An arginine projects from a helix at one end of the binding site, a long, positively charged side chain beside a largely nonpolar surface. It belongs to the target, a limonene-1,2-epoxide hydrolase domain-containing protein from Pseudomonadota, which is paired here with a three-helix minibinder of 65 residues. All structures and effects on binding described below are computed, and none is measured in a laboratory.

Target sequence: MTKQEEIVLNFIGAYGKSWPADLAAALEPLAEDAYYQIVVPTIPPVVGRDRILAEHELMKQKVLDQRHDMKSWGSHGNTVFTERVDWSLRNGKWSPVPLVAVFDLNDDGQIVAWREYLDLVHISKSHGLTVDQMIESLDLDLNSASA

Starting binder sequence: SKTAKRALRKLKDMLENHKTLTDDFKKTLKELIAKLEKIAKKEEITEEDAFTIHLAVVFLFYFSN

The two are predicted to dock like this:
Amino acid sequence: MTKQEEIVLNFIGAYGKSWPADLAAALEPLAEDAYYQIVVPTIPPVVGRDRILAEHELMKQKVLDQRHDMKSWGSHGNTVFTERVDWSLRNGKWSPVPLVAVFDLNDDGQIVAWREYLDLVHISKSHGLTVDQMIESLDLDLNSASA
Amino acid sequence: SKTAKRALRKLKDMLENHKTLTDDFKKTLKELIAKLEKIAKKEEITEEDAFTIHLAVVFLFYFSN
């Protein structure tokens, strides 16, 4: 296991243990100007540790607990890839979200980018929505590259 | 912006038709609505306004049912 892989795996573990009580401490490995994107490419990214914390504090109001089942990981230099199934407790029910997350580190070992790839069809169904309802809720124009 | 106006309409609908809303959830929803109402009146938005719109979109992503 590389140093970079260890940093990211420890971050994911600490993040899961901190839910929901102490996310600010769990996010300390992020650089101050870190980049976070919860759904690539559909939801725009957030830049800044404080803004990432604000987004996560919002999620706590619906997601009361989390569990992260690590499946596999690998790295190339300062880029770390993780494949997980993340379980979220919402509306009294544990729901799985399979995902791949990609992390970039700087030379000081801080996380400077954190972006997640997952399936909106699966998420729509877990929220009790059709795909069309999810697209409408997010105000998505999947054909609008020029907008 | 169009995104702010659409998000505002959807958040208001959620508040009016809520089924299982906690007090904390209602407070957050009302705060986002109030901020978006101000943003929807603006011709130009700030970077902070753009972040507020982003939070509203994420809120709708997590809480639309």

The binder's third helix runs from that arginine, the target's Arg51, past the target's Glu55 and Leu58 to a nonpolar patch around Ile43 and Leu138. Its first helix meets the target's Glu136 and Asp139, and its second the target's Gln61. Each mutant is built on, and compared with, the current lead, initially the starting design.

## Positions 62 and 64

The first mutant combines tyrosine 62 to phenylalanine with serine 64 to methionine, and is predicted to bind more strongly than the starting design. Like the tyrosine, Phe62 rests against the target's Ile38 and Met59 and keeps a backbone hydrogen bond to Arg90. Met64 replaces a hydrogen bond to the target's Ser137 with packing against it. Both substitutions make the binder's tail less polar, which may suit these surroundings, but their contributions cannot be separated. Both are carried forward.

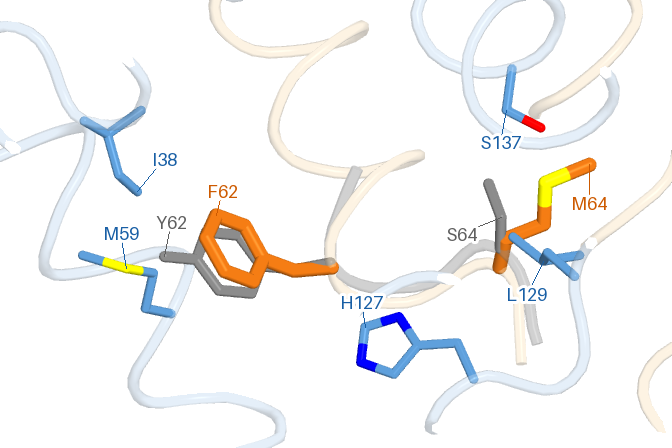
Tyrosine 62 to phenylalanine and serine 64 to methionine, with old side chains in gray, new ones in orange, and target residues including Ile38, Met59 and Ser137 in blue. Each close-up shows one of several predicted models, with close polar atoms joined by dashes; only those that persist from model to model count as bonds in the text.

## Glutamate at 61

Changing phenylalanine 61 to glutamate greatly weakens predicted binding. The binder's ring lies among the target's Ile43, Leu120, Ile123, Met134 and Leu138, whereas the mutant cannot be placed reliably. Burying a carboxylate among these nonpolar side chains would probably cost water interactions that the patch cannot replace.

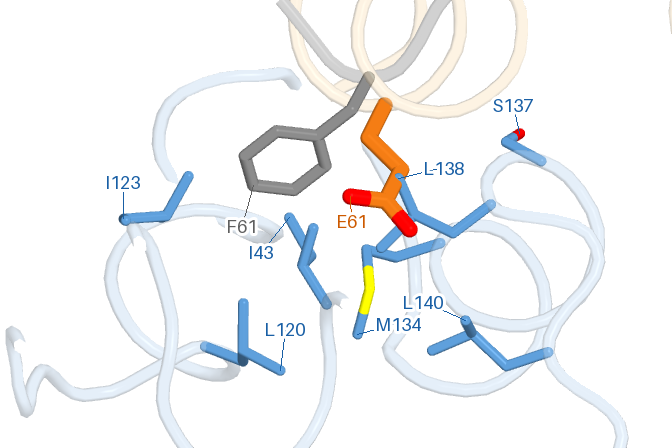
Phenylalanine 61 to glutamate, overlaid on the earlier pose, with the target's Ile43, Leu120, Ile123, Met134 and Leu138.

## Isoleucine at 51

For phenylalanine 51 to isoleucine, the computed consequence is that binding worsens. The binder's Phe51 spans the target's Val46, Arg51 and Ala54, but with isoleucine no dependable arrangement emerges. Nonpolar character alone seems insufficient, perhaps because a shorter, branched side chain cannot cover the same surface as a flat ring.

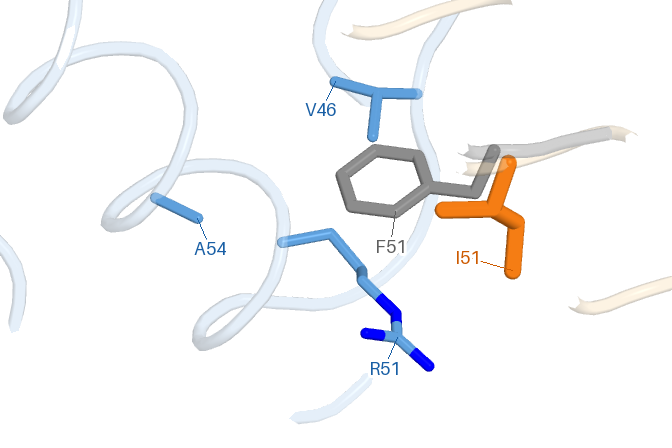
Phenylalanine 51 to isoleucine beside the target's Val46, Arg51 and Ala54.

## Histidine at 10

Lysine 10 to histidine brings a predicted loss of affinity. The lysine donates a hydrogen bond to the backbone of the target's Glu136, while histidine only leans on Ser137. The reach and positive charge of lysine plausibly suit this acidic stretch better.

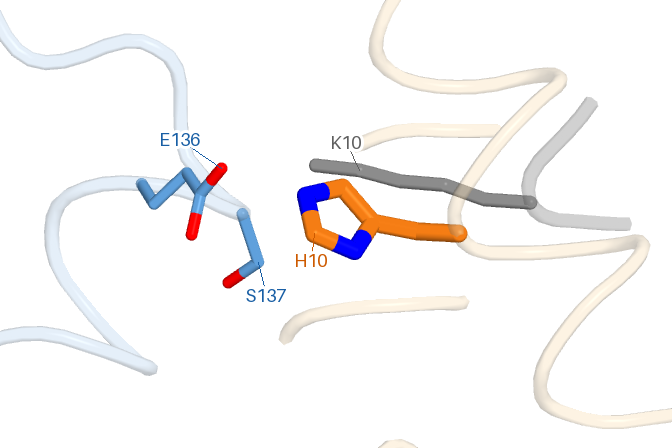
Lysine 10 to histidine near the target's Glu136 and Ser137.

## Arginine at 3

With threonine 3 to arginine, the binder is expected to bind about as strongly as the current lead. Threonine's hydrogen bond and packing with the target's Asp139 give way to glancing contact with Leu138 and Asp139. The original bond therefore seems dispensable, and the substitution is not adopted.

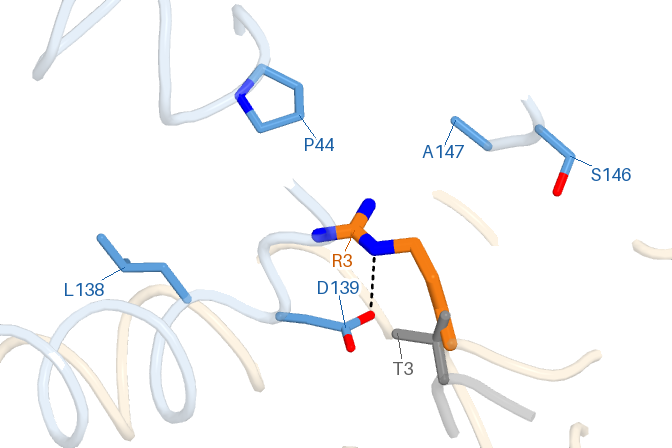
Threonine 3 to arginine near the target's Leu138 and Asp139.

## Methionine at 60

Changing leucine 60 to methionine leaves modelled binding essentially unchanged. Either side chain merely grazes the target's Ser137, so exchanging similarly sized nonpolar residues presumably matters little. Leucine stays.

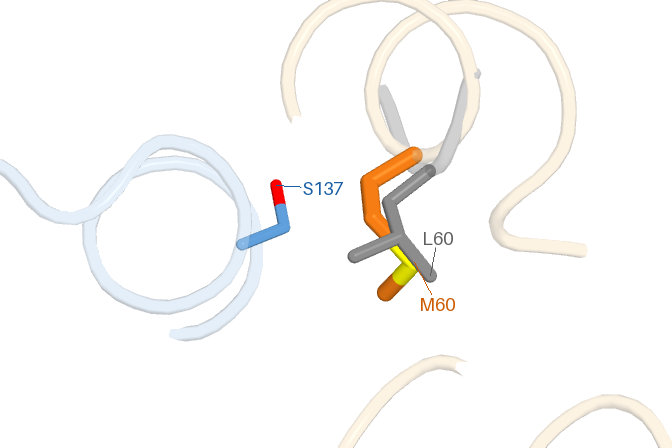
Leucine 60 to methionine beside the target's Ser137.

## Positions 51, 62 and 65

When phenylalanine 51 to tyrosine joins phenylalanine 62 to tyrosine and asparagine 65 to threonine, predicted binding worsens. The binder's Tyr51 gains a hydrogen bond to the backbone of the target's Arg51 but loses Ala54, while Tyr62 keeps the contacts of phenylalanine. Thr65 touches the target's His127, giving up asparagine's hydrogen bond to that backbone and its packing on Leu129. No single substitution can be blamed, and the current lead stands.

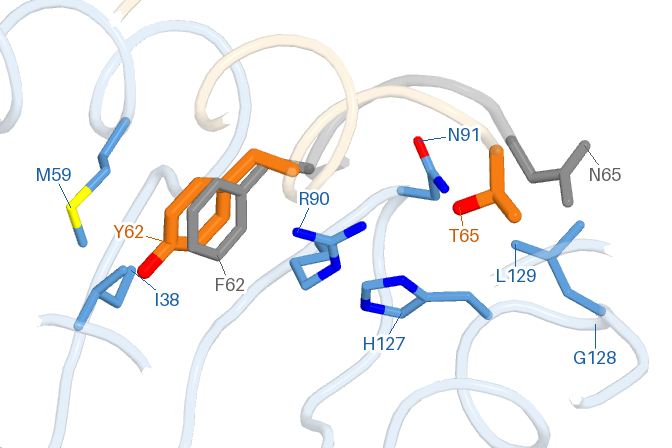
Phenylalanine 62 to tyrosine and asparagine 65 to threonine, with the target's Ile38, Met59, Arg90, His127 and Leu129.

## Positions 51 and 62

Phenylalanine 51 to leucine, paired with phenylalanine 62 to histidine, signals a large loss of predicted affinity. The original rings engage the target around Val46 and Ala54 and around Ile38 and Met59, respectively; the mutant has no well-defined placement. A smaller side chain at one site and a more polar one at the other may loosen both ends of the helix.

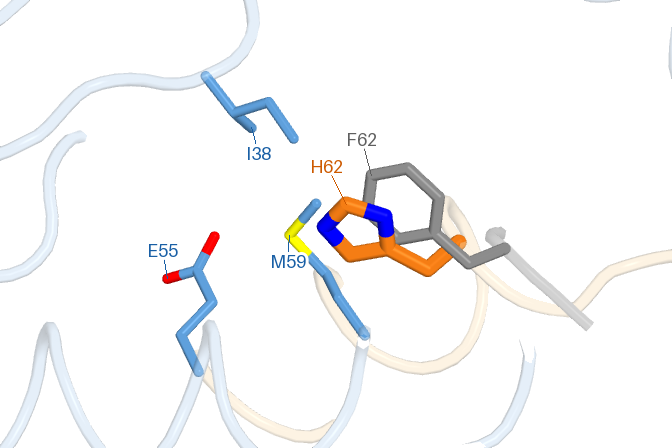
Phenylalanine 62 to histidine among the target's Ile38, Glu55 and Met59.

## Alanine at 61

The mutant carrying phenylalanine 61 to alanine is predicted to bind about as well as the current lead. Of the ring's target partners, alanine retains only Leu138. However, the binder's Phe62 leaves the target's Met59 and picks up Ile43 and Ile123, suggesting that a neighboring ring can partly fill the vacancy. Bulk at position 61 appears optional, although Phe61 is kept.

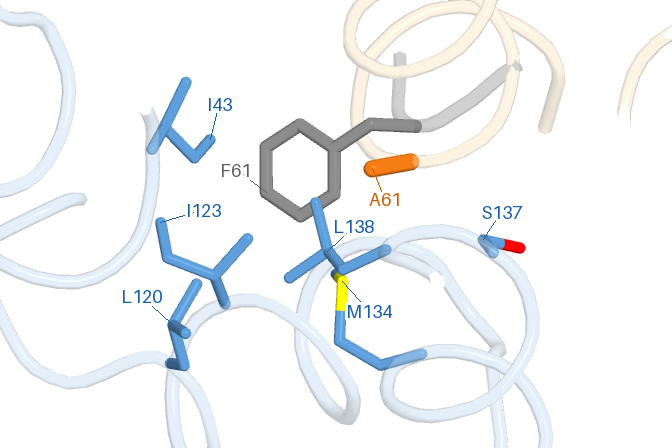
Phenylalanine 61 to alanine, with the target's Ile43, Leu120, Ile123, Met134 and Leu138.

## Glutamine at 61

Changing phenylalanine 61 to glutamine weakens computed binding. Glutamine also keeps only the target's Leu138, but no compensation by the binder's Phe62 appears, and the binder's Thr28 loses its hydrogen bond to the target's Gln61. Taken with alanine and glutamate, this suggests that the patch tolerates a small side chain better than a polar one, and a negative charge least.

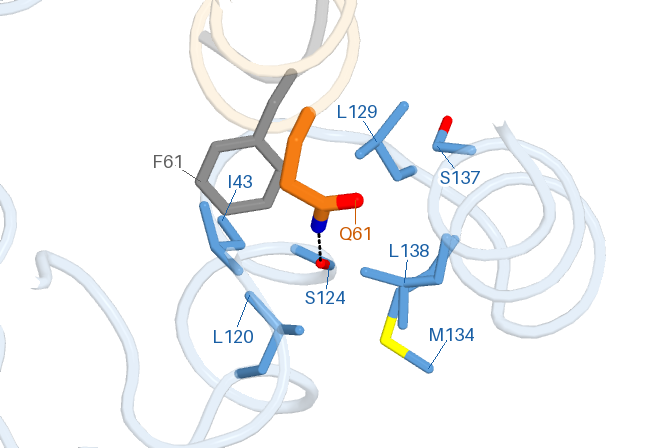
Phenylalanine 61 to glutamine, with the target's Ile43, Leu120, Met134 and Leu138.

## Positions 45 and 63

Under isoleucine 45 to valine together with phenylalanine 63 to leucine, predicted binding holds. Binder position 45 has no persistent target contact in either form. Leu63 keeps the target's Leu58 and Lys62 and exchanges Gln61 for Met59, so an aliphatic side chain seems adequate here. Neither substitution is retained.

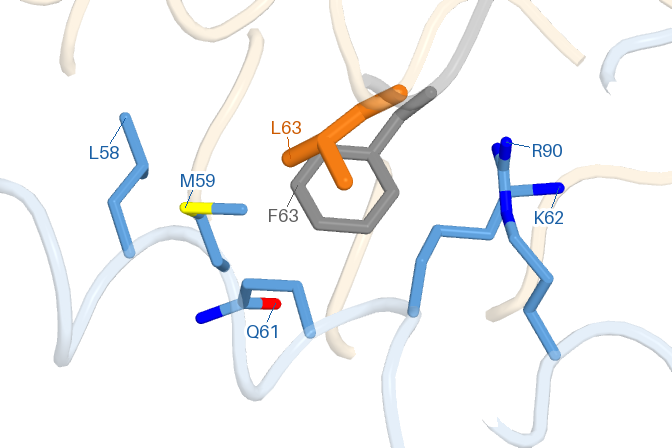
Phenylalanine 63 to leucine beside the target's Leu58, Met59, Gln61 and Lys62.

## Phenylalanine at 53

Isoleucine 53 to phenylalanine carries an expected drop in affinity. Neither residue touches the target consistently. Elsewhere, the binder's Arg6 and Val57 lose packing on the target's Asp139 and Leu138, but the same losses accompany the previous, neutral mutant. The contacts do not explain this result.

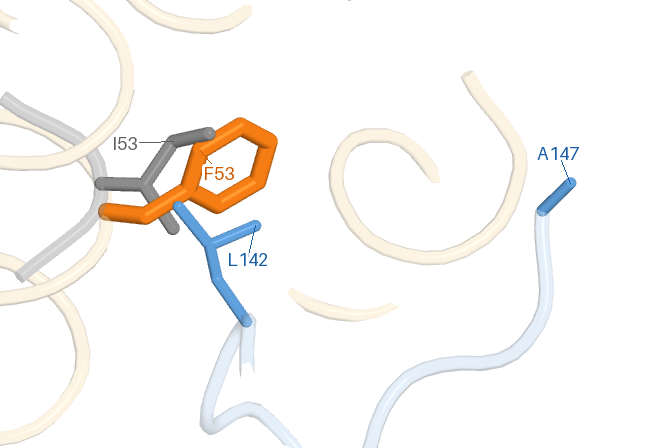
Isoleucine 53 to phenylalanine, with the target's Leu142 and Ala147.

## Positions 6, 48 and 51

A mutant combining arginine 6 to glutamine, glutamate 48 to arginine and phenylalanine 51 to methionine is predicted to bind far more weakly than the current lead. Its position on the target is uncertain. It removes the binder's salt bridge to the target's Asp139, puts a positive charge near the target's Arg51, and takes away the ring beside that arginine. Any of these could contribute.

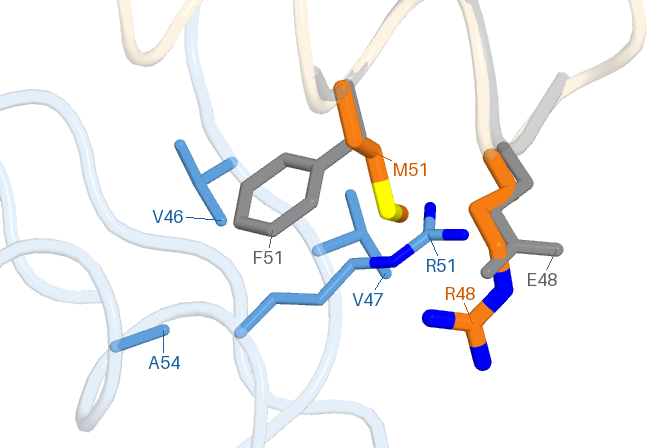
Phenylalanine 51 to methionine and glutamate 48 to arginine, overlaid on the earlier pose, with the target's Val46, Arg51 and Ala54.

## Positions 53 and 54

Isoleucine 53 to lysine with histidine 54 to leucine sharply weakens modelled binding. The binder's His54 sits against the target's Val46 and hydrogen bonds to Glu55, whereas the mutant yields no trustworthy complex. A leucine side chain cannot make that bond. Lys53 may also disturb the binder's own packing, so the cause remains open.

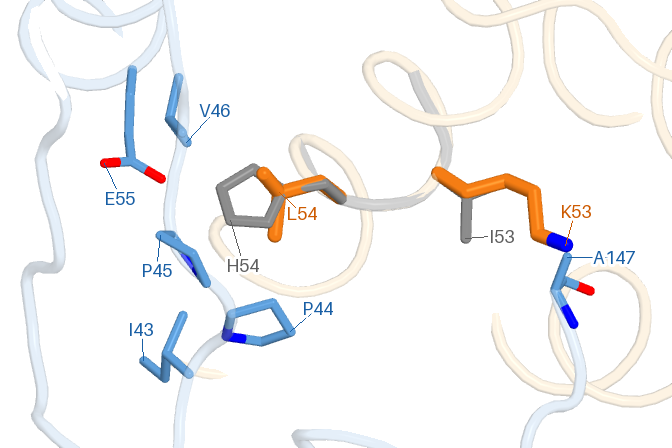
Histidine 54 to leucine and isoleucine 53 to lysine, overlaid on the earlier pose, with the target's Pro44, Val46 and Glu55.

## Glutamine at 25

For phenylalanine 25 to glutamine, the prediction is that binding improves greatly. The ring only brushes the target's Gln61, whereas the new amide hydrogen bonds to that residue's backbone. The binder's Glu47, Val58 and Phe61 also gain packing on the target's Arg51, Leu58 and Val39, respectively, while its Val57 loses Leu138. A polar partner likely suits this edge of the site better than an underused ring. This mutant becomes the current lead.

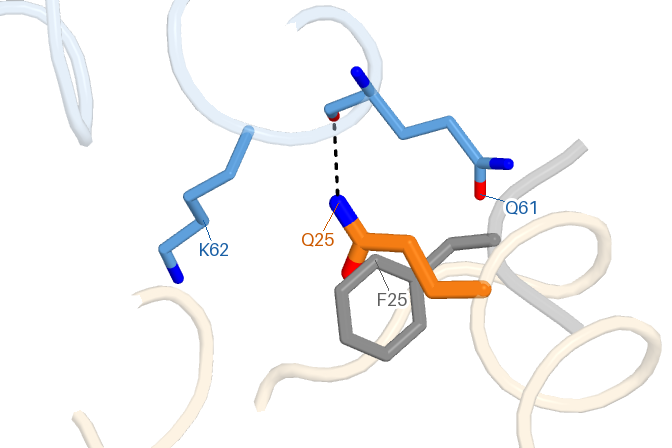
Phenylalanine 25 to glutamine beside the target's Gln61 and Lys62.

## Lysine at 3

Threonine 3 to lysine registers as roughly neutral for predicted affinity. In the current lead the threonine touches the target's Leu140, and lysine finds no lasting partner. As with arginine, this position seems to contribute little, and threonine remains.

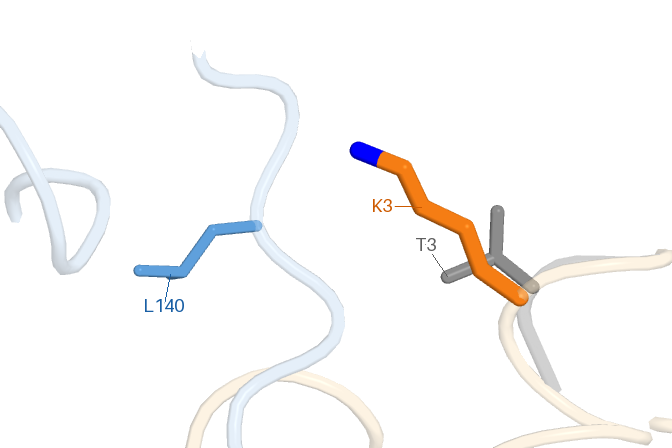
Threonine 3 to lysine near the target's Leu140.

## Positions 51 and 55

With phenylalanine 51 to leucine and leucine 55 to asparagine, the binder is expected to bind much more weakly than the current lead. Its Leu51 keeps the target's Arg51 but loses Val46 and Ala54, while Asn55 leaves the target's Glu55 and scarcely reaches Leu58. The salt bridge from the binder's Glu48 to the target's Arg51 also disappears. Reduced packing on successive helical turns probably unsettles this region, though neither substitution is isolated.

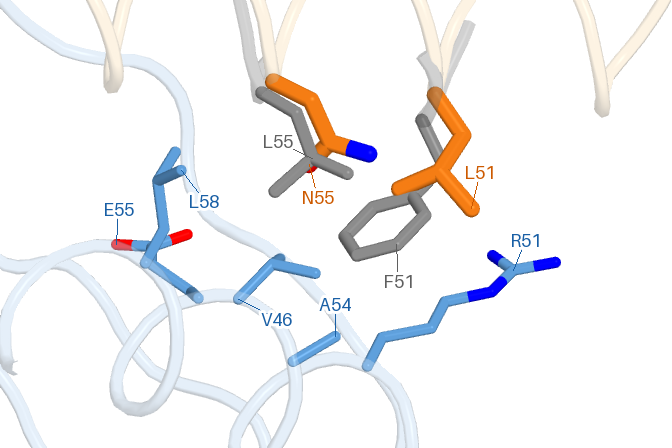
Phenylalanine 51 to leucine and leucine 55 to asparagine, with the target's Val46, Arg51, Ala54, Glu55 and Leu58.

## Positions 12, 24 and 48

Together, lysine 12 to glutamate, aspartate 24 to lysine and glutamate 48 to aspartate strengthen predicted binding. Binder position 12 makes no regular target contact before or after. Lys24 lies against the target's Gln61, which aspartate hardly reached, and Asp48 preserves the salt bridge to the target's Arg51. The longer side chain at 24 is a plausible contributor, but credit belongs to the set, and all three are carried forward.

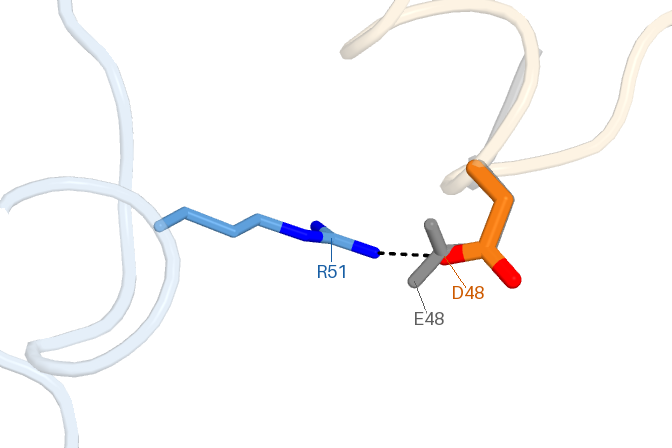
Glutamate 48 to aspartate beside the target's Arg51.

## The resulting design and its site

This last mutant is the best overall, with a confidently modelled interface and far stronger predicted binding than the starting design. It carries Glu12, Lys24, Gln25, Asp48, Phe62 and Met64.

Final binder sequence: SKTAKRALRKLEDMLENHKTLTDKQKKTLKELIAKLEKIAKKEEITEDDAFTIHLAVVFLFFFMN

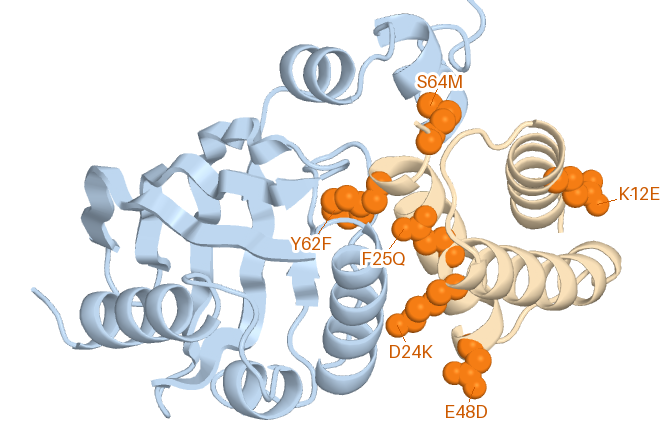
The final complex, with the target in pale blue, the binder in pale orange, and side chains that differ from the start as orange spheres.

The predictions favor a largely nonpolar face on the binder's third helix. Phenylalanine is preferred at 51, against the target's Val46, Arg51 and Ala54; every mutant replacing it fares worse, although only isoleucine is tested alone. Position 61 suits a nonpolar residue, whether phenylalanine or alanine, and position 63 accepts phenylalanine or leucine. Leu55 near the target's Leu58, Phe62 against its Ile38 and Met59, and Met64 against its Leu129 and Met134 complete this face, though their support comes from combined substitutions.

Around that face, the predictions favor matched polar groups. The clearest are glutamine at binder position 25, bonding to the backbone of the target's Gln61, and lysine at 10, reaching the target's Glu136. Less directly supported are Arg6 opposite the target's Asp139, an acid at 48 opposite its Arg51, His54 opposite its Glu55, and Lys24 and Thr28 beside its Gln61. Binder positions 3 and 60 tolerate the changes tried. The predictions argue against glutamine or glutamate at 61, loss of the ring at 51, histidine at 10, and phenylalanine in place of Ile53, even though that position has no steady contact with the target.